# Nanobody designs against a RapZ C-terminal domain-containing protein

Target, a RapZ C-terminal domain-containing protein from Actinomycetota: MQVSVMSFGFKHGVPADVDMVLDCRFLPNPHWVEELRPQTGKDEPVRDYVLGSDLAQGFLDGLDGLLDVLLPAFRAEGKAYLTVAFGCTGGRHRAVAISEEVARRLRDKGLQLGVSHRDVSRDP

Starting nanobody, numbered sequentially along the chain: QVQLQESGGGLVQPGGSLRLSCAASGFTISRNYMYWVRQAPEKGLEWVSVIVGNSGTTYYADSVKGRFTVSRDNAKNTLYLQMNSLKPEDAAQYYCAKGIASDSGKNFDVRGQGTQVTVSS

The predicted pose of the binder on its target:
């Protein structure tokens, strides 16, 4: 089974043909911090800002538990592709930071996966 | 019970300094985003600074950058705001807050009653 993690901006439309969509707009928005605004969720300062709360860590831990059930079950069902999509308003900060961290956690478990950031280079 | 209590406000001359304190109980400040916000009589709530819970990294509004310093004492569960080179436009009711500044700008879980800072000649 080929697993993909992607990020997107809700203002640019929800992606079609994904298996899960998770809304990250409940997380702190770095856009309000002037020095973080021009950066992306791939940059360490934005990543630190987004991931820096118990709320973010609780979300990630809960998602890890869910994926521990779903991934083996879908693999056993013979599913060829599985895409997990994370969204925020613009798709540059929160969704990108979360997608990168989810990918890092899955790779630490030995999974090979692709990561794409659909809207990371679009205007705010 | 989660509570925040601000103190250290007062009257200061332009160019003066104050140090605000925010005592927290019922939760651990080192694991939370802690904010300083302010409200002047004719303005809405303005974000001043944040300290990120896990890393302790700090960020400031441009209007206060270089003049204000947010810090915390995790052993005392207390947040501080050192305000230097105070200007008349800094006069406001200052609040510390626990929570997340989201897209709506309204998502502070808890804040204190505030402490008044007055800057006058």
């Amino acid at each position: 089974m080929q697993v993909s993690v992607m990020s997107f901006g809700f203002k640019h439309g929800v992606p079609a043909d994904v298996d899960m969509v998770l809304d990250c707009r409940f997380l702190p928005n770095p856009h309000w911090v002037e020095e973080l605004r021009p950066q992306t969720g791939k940059d360490e300062p934005v990543r630190d800002y987004v991931l820096g709360s118990d709320l973010a860590q609780g979300f990630l831990d809960g998602l890890d538990g869910l994926l521990d059930v779903l991934l083996p079950a879908f693999r056993a069902e013979g599913k060829a592709y599985l895409t997990v999509a994370f969204g925020c308003t613009g798709g540059r900060h929160r969704a990108v930071a979360i997608s990168e961290e989810v990918a890092r956690r899955l790779r630490d478990k030995g999974l090979q996966l692709g990561v794409s950031h659909r809207d990371v280079s679009r205007d705010p | 019970q989660v509570q925040l209590q601000e103190s250290g406000g007062g009257l200061v001359q332009p160019g003066g300094s104050l140090r605000l304190s925010c005592a927290a109980s019922g939760f651990t400040i080192s694991r939370n985003y802690m904010y300083w916000v302010r409200q002047a009589p004719e303005k809405g709530l303005e974000w001043v600074s944040v300290i990120v819970g896990n890393s302790g990294t700090t960020y400031y509004a441009d209007s206060v950058k270089g003049r204000f310093t947010v810090s915390r004492d995790n052993a005392k569960n207390t947040l501080y705001l050192q305000m230097n080179s105070l200007k008349p436009e800094d006069a406001a009711q200052y609040y510390c807050a626990k929570g997340i500044a989201s897209d709506s700008g309204k998502n502070f879980d808890v804040r204190g009653q505030g402490t008044q800072v007055t800057v006058s000649s």

Every structure and effect on binding here is a computational prediction, not a measurement.

1. Gly53Arg replaces a CDR2 glycine that only grazes the target's Gly52. Is it likely to make the binder stickier? Prediction: No, likely less sticky. The design cannot be placed reliably on the target, so its contacts offer no explanation. Perhaps this loop needs the small size or flexibility of glycine. The starting nanobody remains the parent sequence.

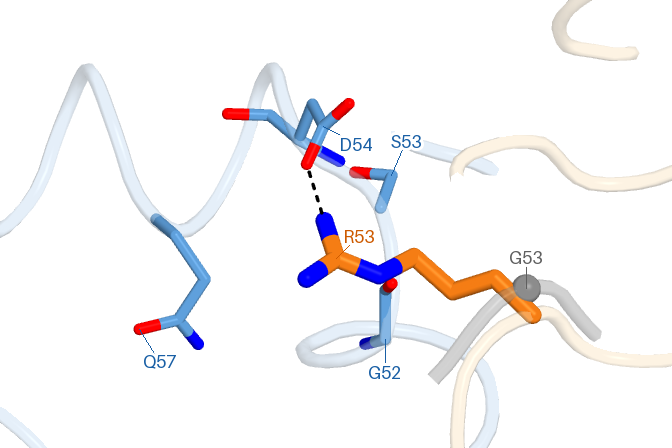
Gly53Arg, with the old residue in gray, the new one in orange, and target residues Gly52, Ser53, Asp54 and Gln57 in blue. These views use one predicted model apiece and draw its polar contacts as dashes; the text counts only contacts that most of the models share.

2. Asp103Phe changes a CDR3 residue that hydrogen-bonds to the target's Asn29 and Thr89 and forms a salt bridge with its Arg94. Does the binder gain or lose affinity? Prediction: It loses affinity, and no dependable binding arrangement emerges. This polar site probably needs the carboxylate, whose bonds phenylalanine cannot make. Asp103 stays.

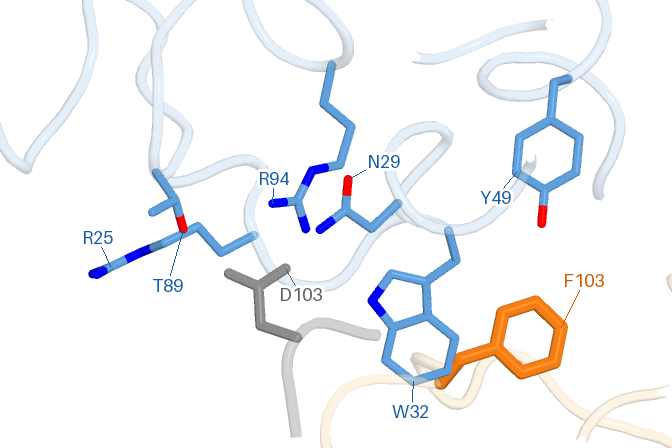
Asp103Phe, laid onto the parent's pose near target Asn29, Thr89 and Arg94.

3. Thr57Ile removes a CDR2 hydroxyl at a position that hydrogen-bonds to target Asp48. Does it hurt binding? Prediction: Yes, binding suffers. Isoleucine rests against Asp48 without bonding to it, and the binder's Ser55 also loses its hydrogen bond there. The acid likely prefers polar partners, and the change is dropped.

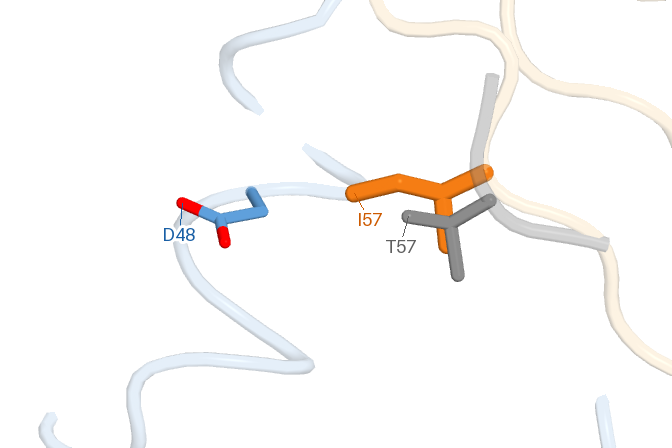
Thr57Ile beside target Asp48.

4. Tyr33His alters a CDR1 residue that lies against the target's Pro28, Tyr49, Gly52 and Ser53 and hydrogen-bonds to the backbone of Tyr49 and Gly52. Does it improve complementarity? Prediction: Yes, binding improves greatly, and this design becomes the parent sequence. Histidine gives up the Ser53 contact and the Gly52 bond but keeps the rest. Elsewhere, binder Arg31 gains a backbone hydrogen bond with target Asp54, while binder Val50 and Val52 gain contact with target Tyr49 and Asp48, respectively. The smaller ring may let its neighbors settle closer.

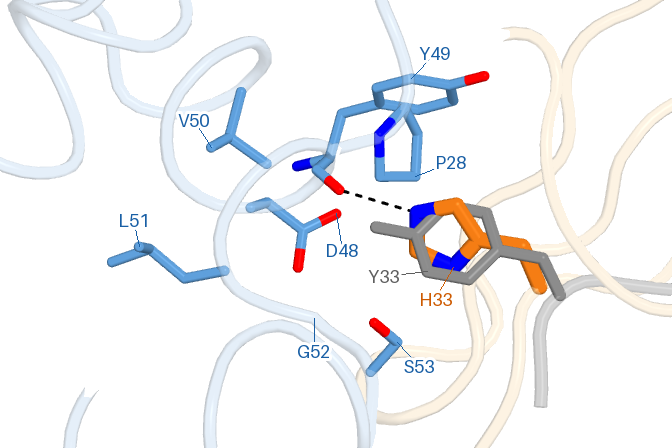
Tyr33His among target Pro28, Asp48, Tyr49, Gly52 and Ser53.

5. Ala101Leu enlarges a CDR3 residue whose backbone hydrogen-bonds to that of target Asn29. Would you expect it to help the binder engage? Prediction: No, engagement seems unaffected. Leucine keeps the bond and leans on target Trp32, a contact that apparently adds little. Ala101 is retained.

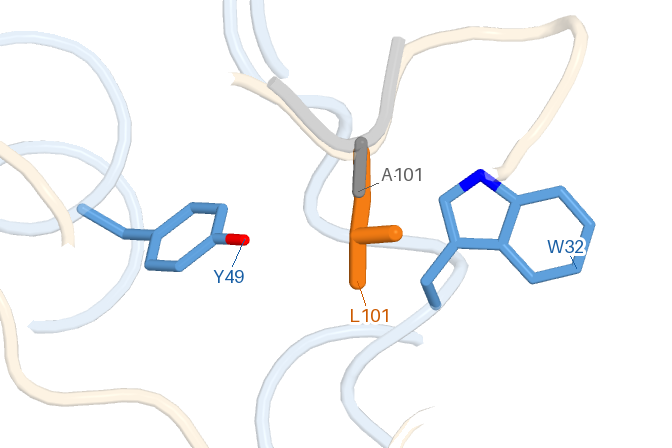
Ala101Leu near target Trp32 and Tyr49.

6. Ser102Thr adds a methyl group to a CDR3 residue in faint contact with the target's Arg25, Leu27, Asn29 and Trp32. Is it an improvement on the parent sequence? Prediction: No, roughly equal. Threonine meets target Phe26 and makes a backbone hydrogen bond to Trp32, but these contacts bring no clear benefit, and the change is not adopted here.

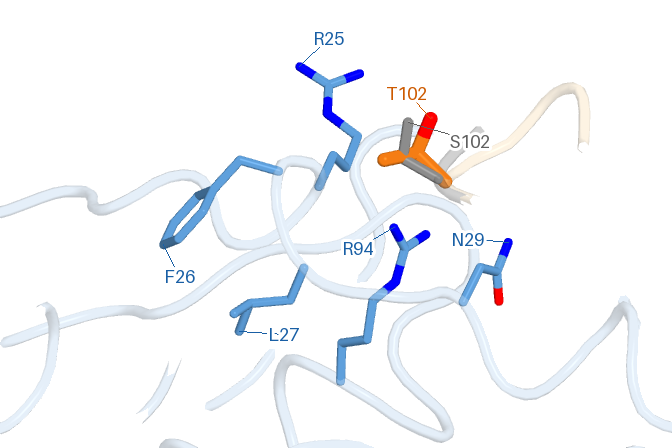
Ser102Thr near target Arg25, Phe26, Leu27 and Asn29.

7. Ala101Val puts a branched side chain where the binder's backbone pairs with target Asn29. Is the binder likely to be stickier? Prediction: No, likely unchanged. Like leucine, valine preserves the backbone bond and touches target Trp32, suggesting that the main chain matters more here than side-chain size. Alanine stays.

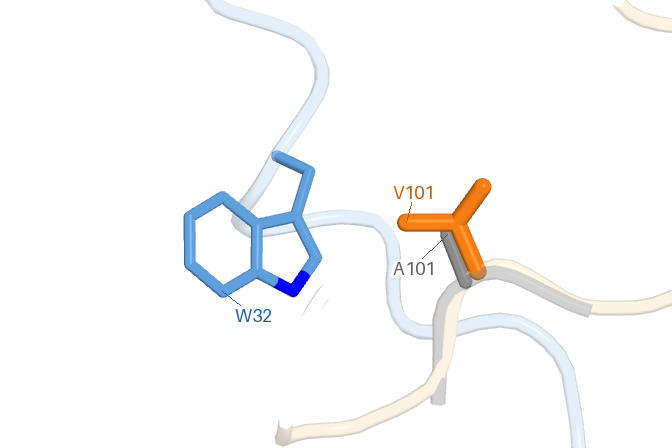
Ala101Val beside target Trp32.

8. Tyr59Asp replaces a CDR2 ring that lies across the target's Val33, Glu35 and Leu36. Does this design gain or lose affinity? Prediction: It loses a great deal of affinity, and its position on the target becomes uncertain. Aspartate probably both strips away nonpolar packing and brings a negative charge close to Glu35. The parent sequence stands.

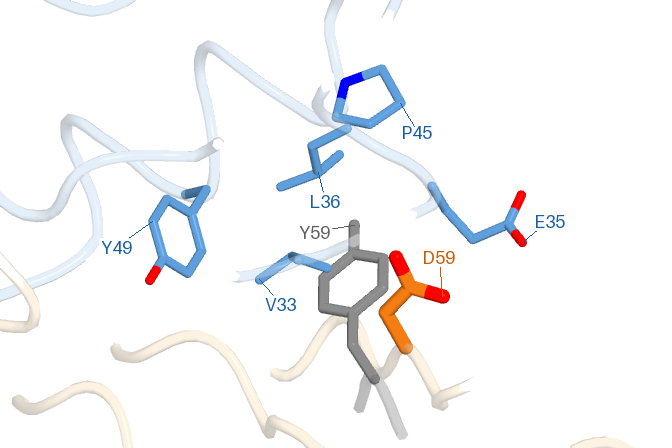
Tyr59Asp near target Val33, Glu35 and Leu36.

9. Ile100Pro changes a CDR3 residue that rests on target Leu55. Does it hurt binding? Prediction: No, it actually helps. Proline touches both Leu55 and Pro28 of the target. Its compact ring seems to suit this nonpolar patch and may also steady the loop by restricting the backbone. Pro100 joins His33 in the parent sequence.

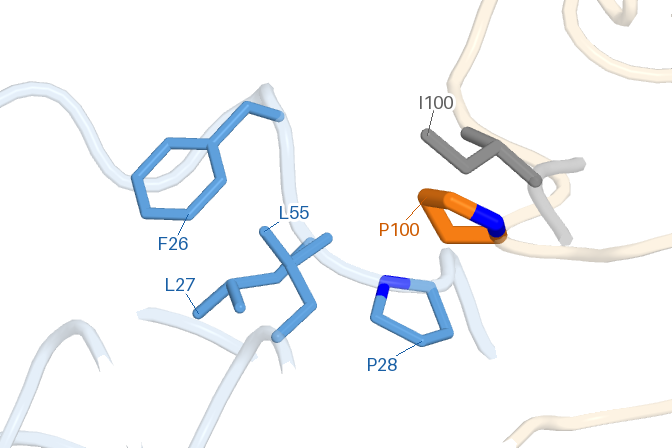
Ile100Pro with target Phe26, Leu27, Pro28 and Leu55.

10. Ser104Tyr places a large ring at a CDR3 position with no lasting target contact. Does it improve complementarity? Prediction: No, binding is about the same. Tyrosine hydrogen-bonds to target Asp23 and lies against Arg25. Binder Asp103 gains packing and a backbone bond with that arginine, while binder Ser102 picks up target Phe26 but loses its backbone bond to Trp32. The rearrangement may cost as much as it gains. Ser104 stays.

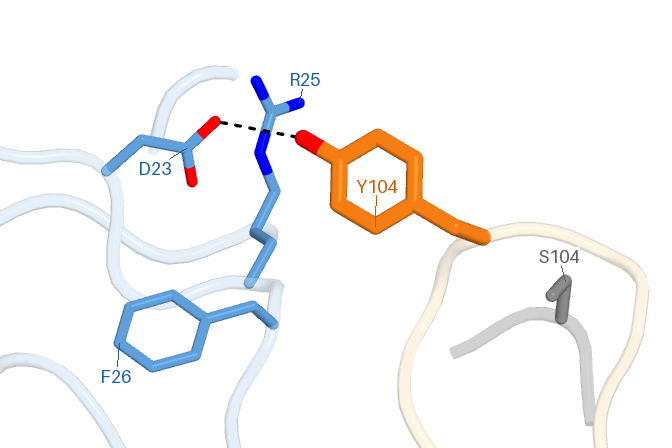
Ser104Tyr near target Asp23, Arg25 and Phe26, with the parent laid onto the new pose.

11. Val52Ile lengthens a CDR2 side chain that sits against the target's Asp48 and Tyr49. Would you expect it to help engagement? Prediction: No, engagement seems unaffected. Isoleucine touches the same residues, so its extra carbon appears to be tolerated without finding a new partner. Valine is kept.

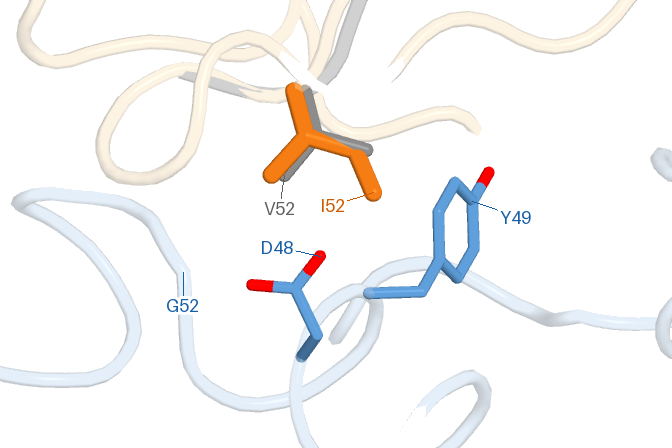
Val52Ile near target Asp48, Tyr49 and Gly52.

12. Ser55Tyr enlarges a CDR2 residue that hydrogen-bonds to target Asp48. Is it an improvement on the parent sequence? Prediction: No, a step backward. The ring contacts target Asp48 and Gly52, but the hydrogen bond disappears. Asp48 also loses its bond to binder Thr57 and its contact with binder Val52. The added bulk probably disrupts this cluster, and the change is set aside.

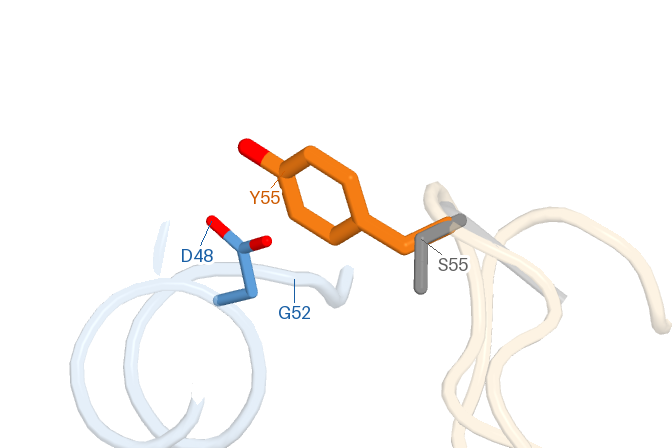
Ser55Tyr beside target Asp48 and Gly52.

13. Ser102Thr returns in a parent sequence carrying Pro100, where the serine makes a backbone hydrogen bond to target Trp32. Is it likely to make this binder stickier? Prediction: Yes, likely stickier, and the change is carried forward. Threonine keeps that bond and adds contact with target Phe26. The same change was neutral alongside Ile100, so proline may position the loop to make better use of the methyl group.

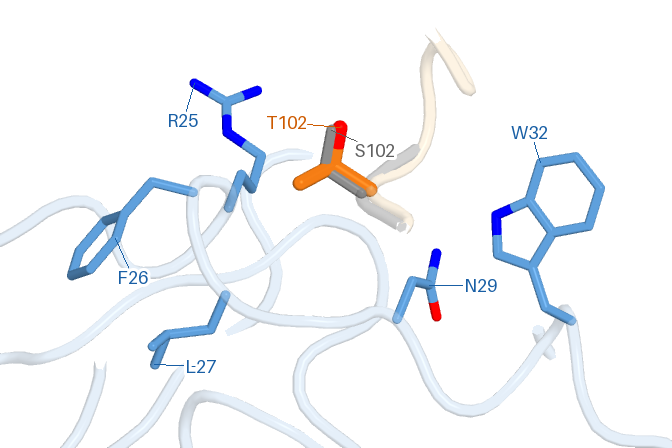
Ser102Thr among target Arg25, Phe26, Asn29 and Trp32.

14. Thr102Leu replaces the residue that now touches target Phe26 and makes a backbone bond to Trp32. Does the binder gain or lose affinity? Prediction: It loses affinity. Leucine keeps the same contacts, so they do not explain the loss. A small, hydroxyl-bearing side chain may suit this loop better. Thr102 stays.

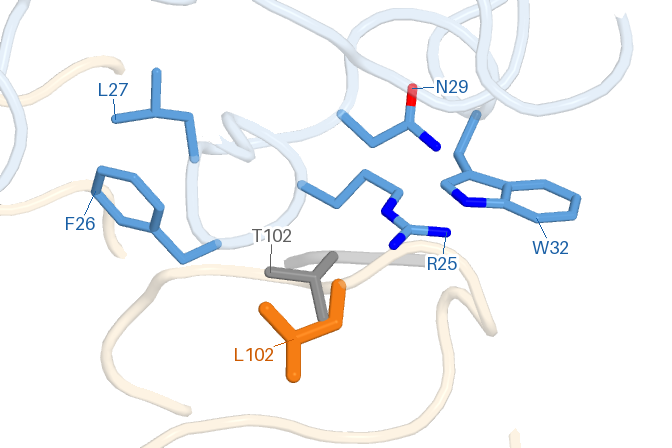
Thr102Leu near target Phe26, Leu27, Asn29 and Trp32.

15. Tyr35Phe takes the hydroxyl off a CDR1 tyrosine that hydrogen-bonds to target Tyr49. Does it hurt binding? Prediction: Yes, binding suffers. Phenylalanine hardly reaches Tyr49. Binder Asp62 also loses its backbone bond to target Glu34, and binder Phe108 loses contact with target Trp32. The hydroxyl likely helps seat the wider interface, and tyrosine is retained.

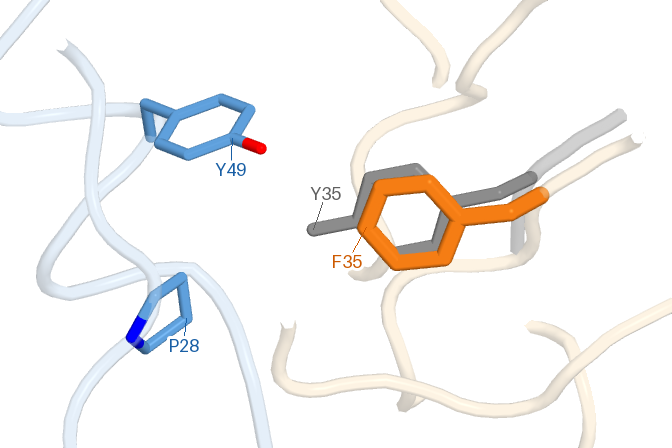
Tyr35Phe near target Pro28 and Tyr49.

16. Arg31Leu changes a CDR1 residue that meets target Asp54 through packing, a backbone hydrogen bond and a salt bridge. Does it improve complementarity? Prediction: No, binding is essentially unchanged. Leucine keeps everything but the salt bridge, which suggests that this charge pair contributes little. The parent sequence keeps Arg31.

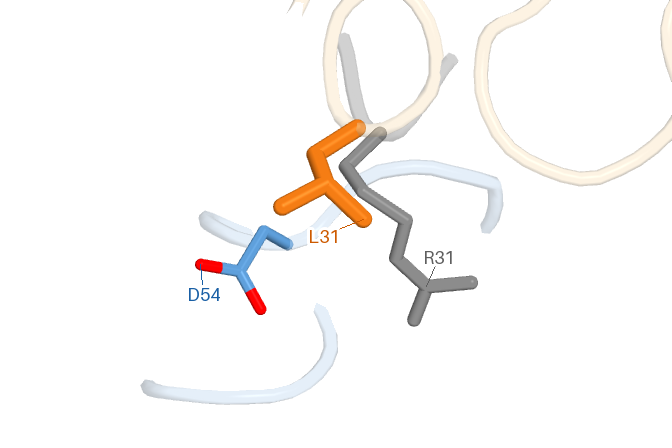
Arg31Leu beside target Asp54.

17. His33Phe swaps the CDR1 ring that contacts the target's Pro28, Tyr49 and Gly52 and hydrogen-bonds to the Tyr49 backbone. Would you expect it to help engagement? Prediction: No, it should hinder engagement severely. Phenylalanine reaches target Ser53 but cannot make the hydrogen bond. Binder Arg31 loses its backbone bond with target Asp54, and binder Val52 and Pro100 lose contact with target Asp48 and Leu55, respectively. Tyrosine could hydrogen-bond here and still fared poorly, so ring size is probably much of the problem. His33 stays.

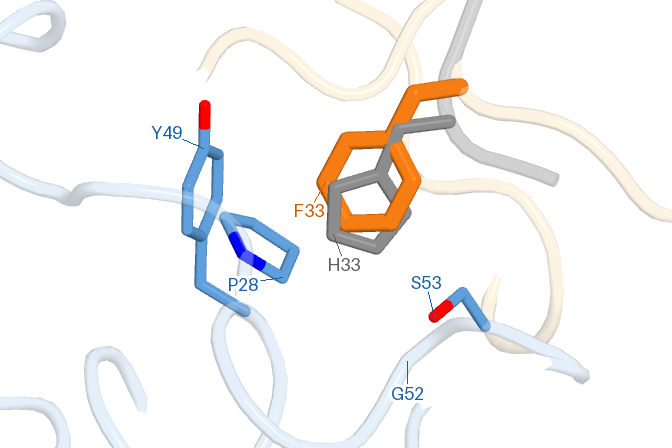
His33Phe among target Pro28, Tyr49, Gly52 and Ser53.

The best design overall combines Tyr33His, Ile100Pro and Ser102Thr. Its interface is modelled with confidence, and it is predicted to bind far better than the starting nanobody.

Final sequence: QVQLQESGGGLVQPGGSLRLSCAASGFTISRNHMYWVRQAPEKGLEWVSVIVGNSGTTYYADSVKGRFTVSRDNAKNTLYLQMNSLKPEDAAQYYCAKGPATDSGKNFDVRGQGTQVTVSS

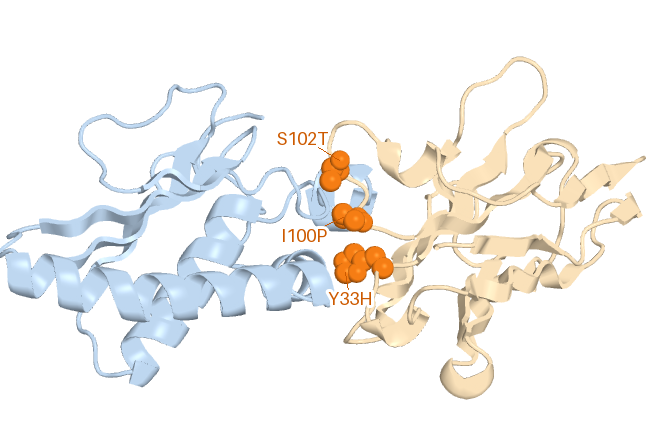
The whole final complex, with the target in pale blue, the binder in pale orange, and the changed side chains His33, Pro100 and Thr102 as orange spheres.

Around the target's Asp48 and Tyr49, the predictions favor a binder with a compact polar histidine at 33, a tyrosine hydroxyl at 35, and small hydrogen-bond donors at 55 and 57. Nearby, they favor keeping glycine at 53 and the ring of Tyr59, which covers target Val33, Glu35 and Leu36. In CDR3, they favor proline at 100 against target Pro28 and Leu55, paired with threonine at 102 against target Phe26, and aspartate at 103 facing target Asn29, Thr89 and Arg94.

Binder positions 31, 52, 101 and 104 tolerate the changes tried without predicted gain, even where contacts are added. The predictions argue against six-membered rings at 33, bulky residues at 53, 55 or 102, aspartate at 59, and nonpolar replacements for the hydrogen-bonding side chains at 35, 57 and 103.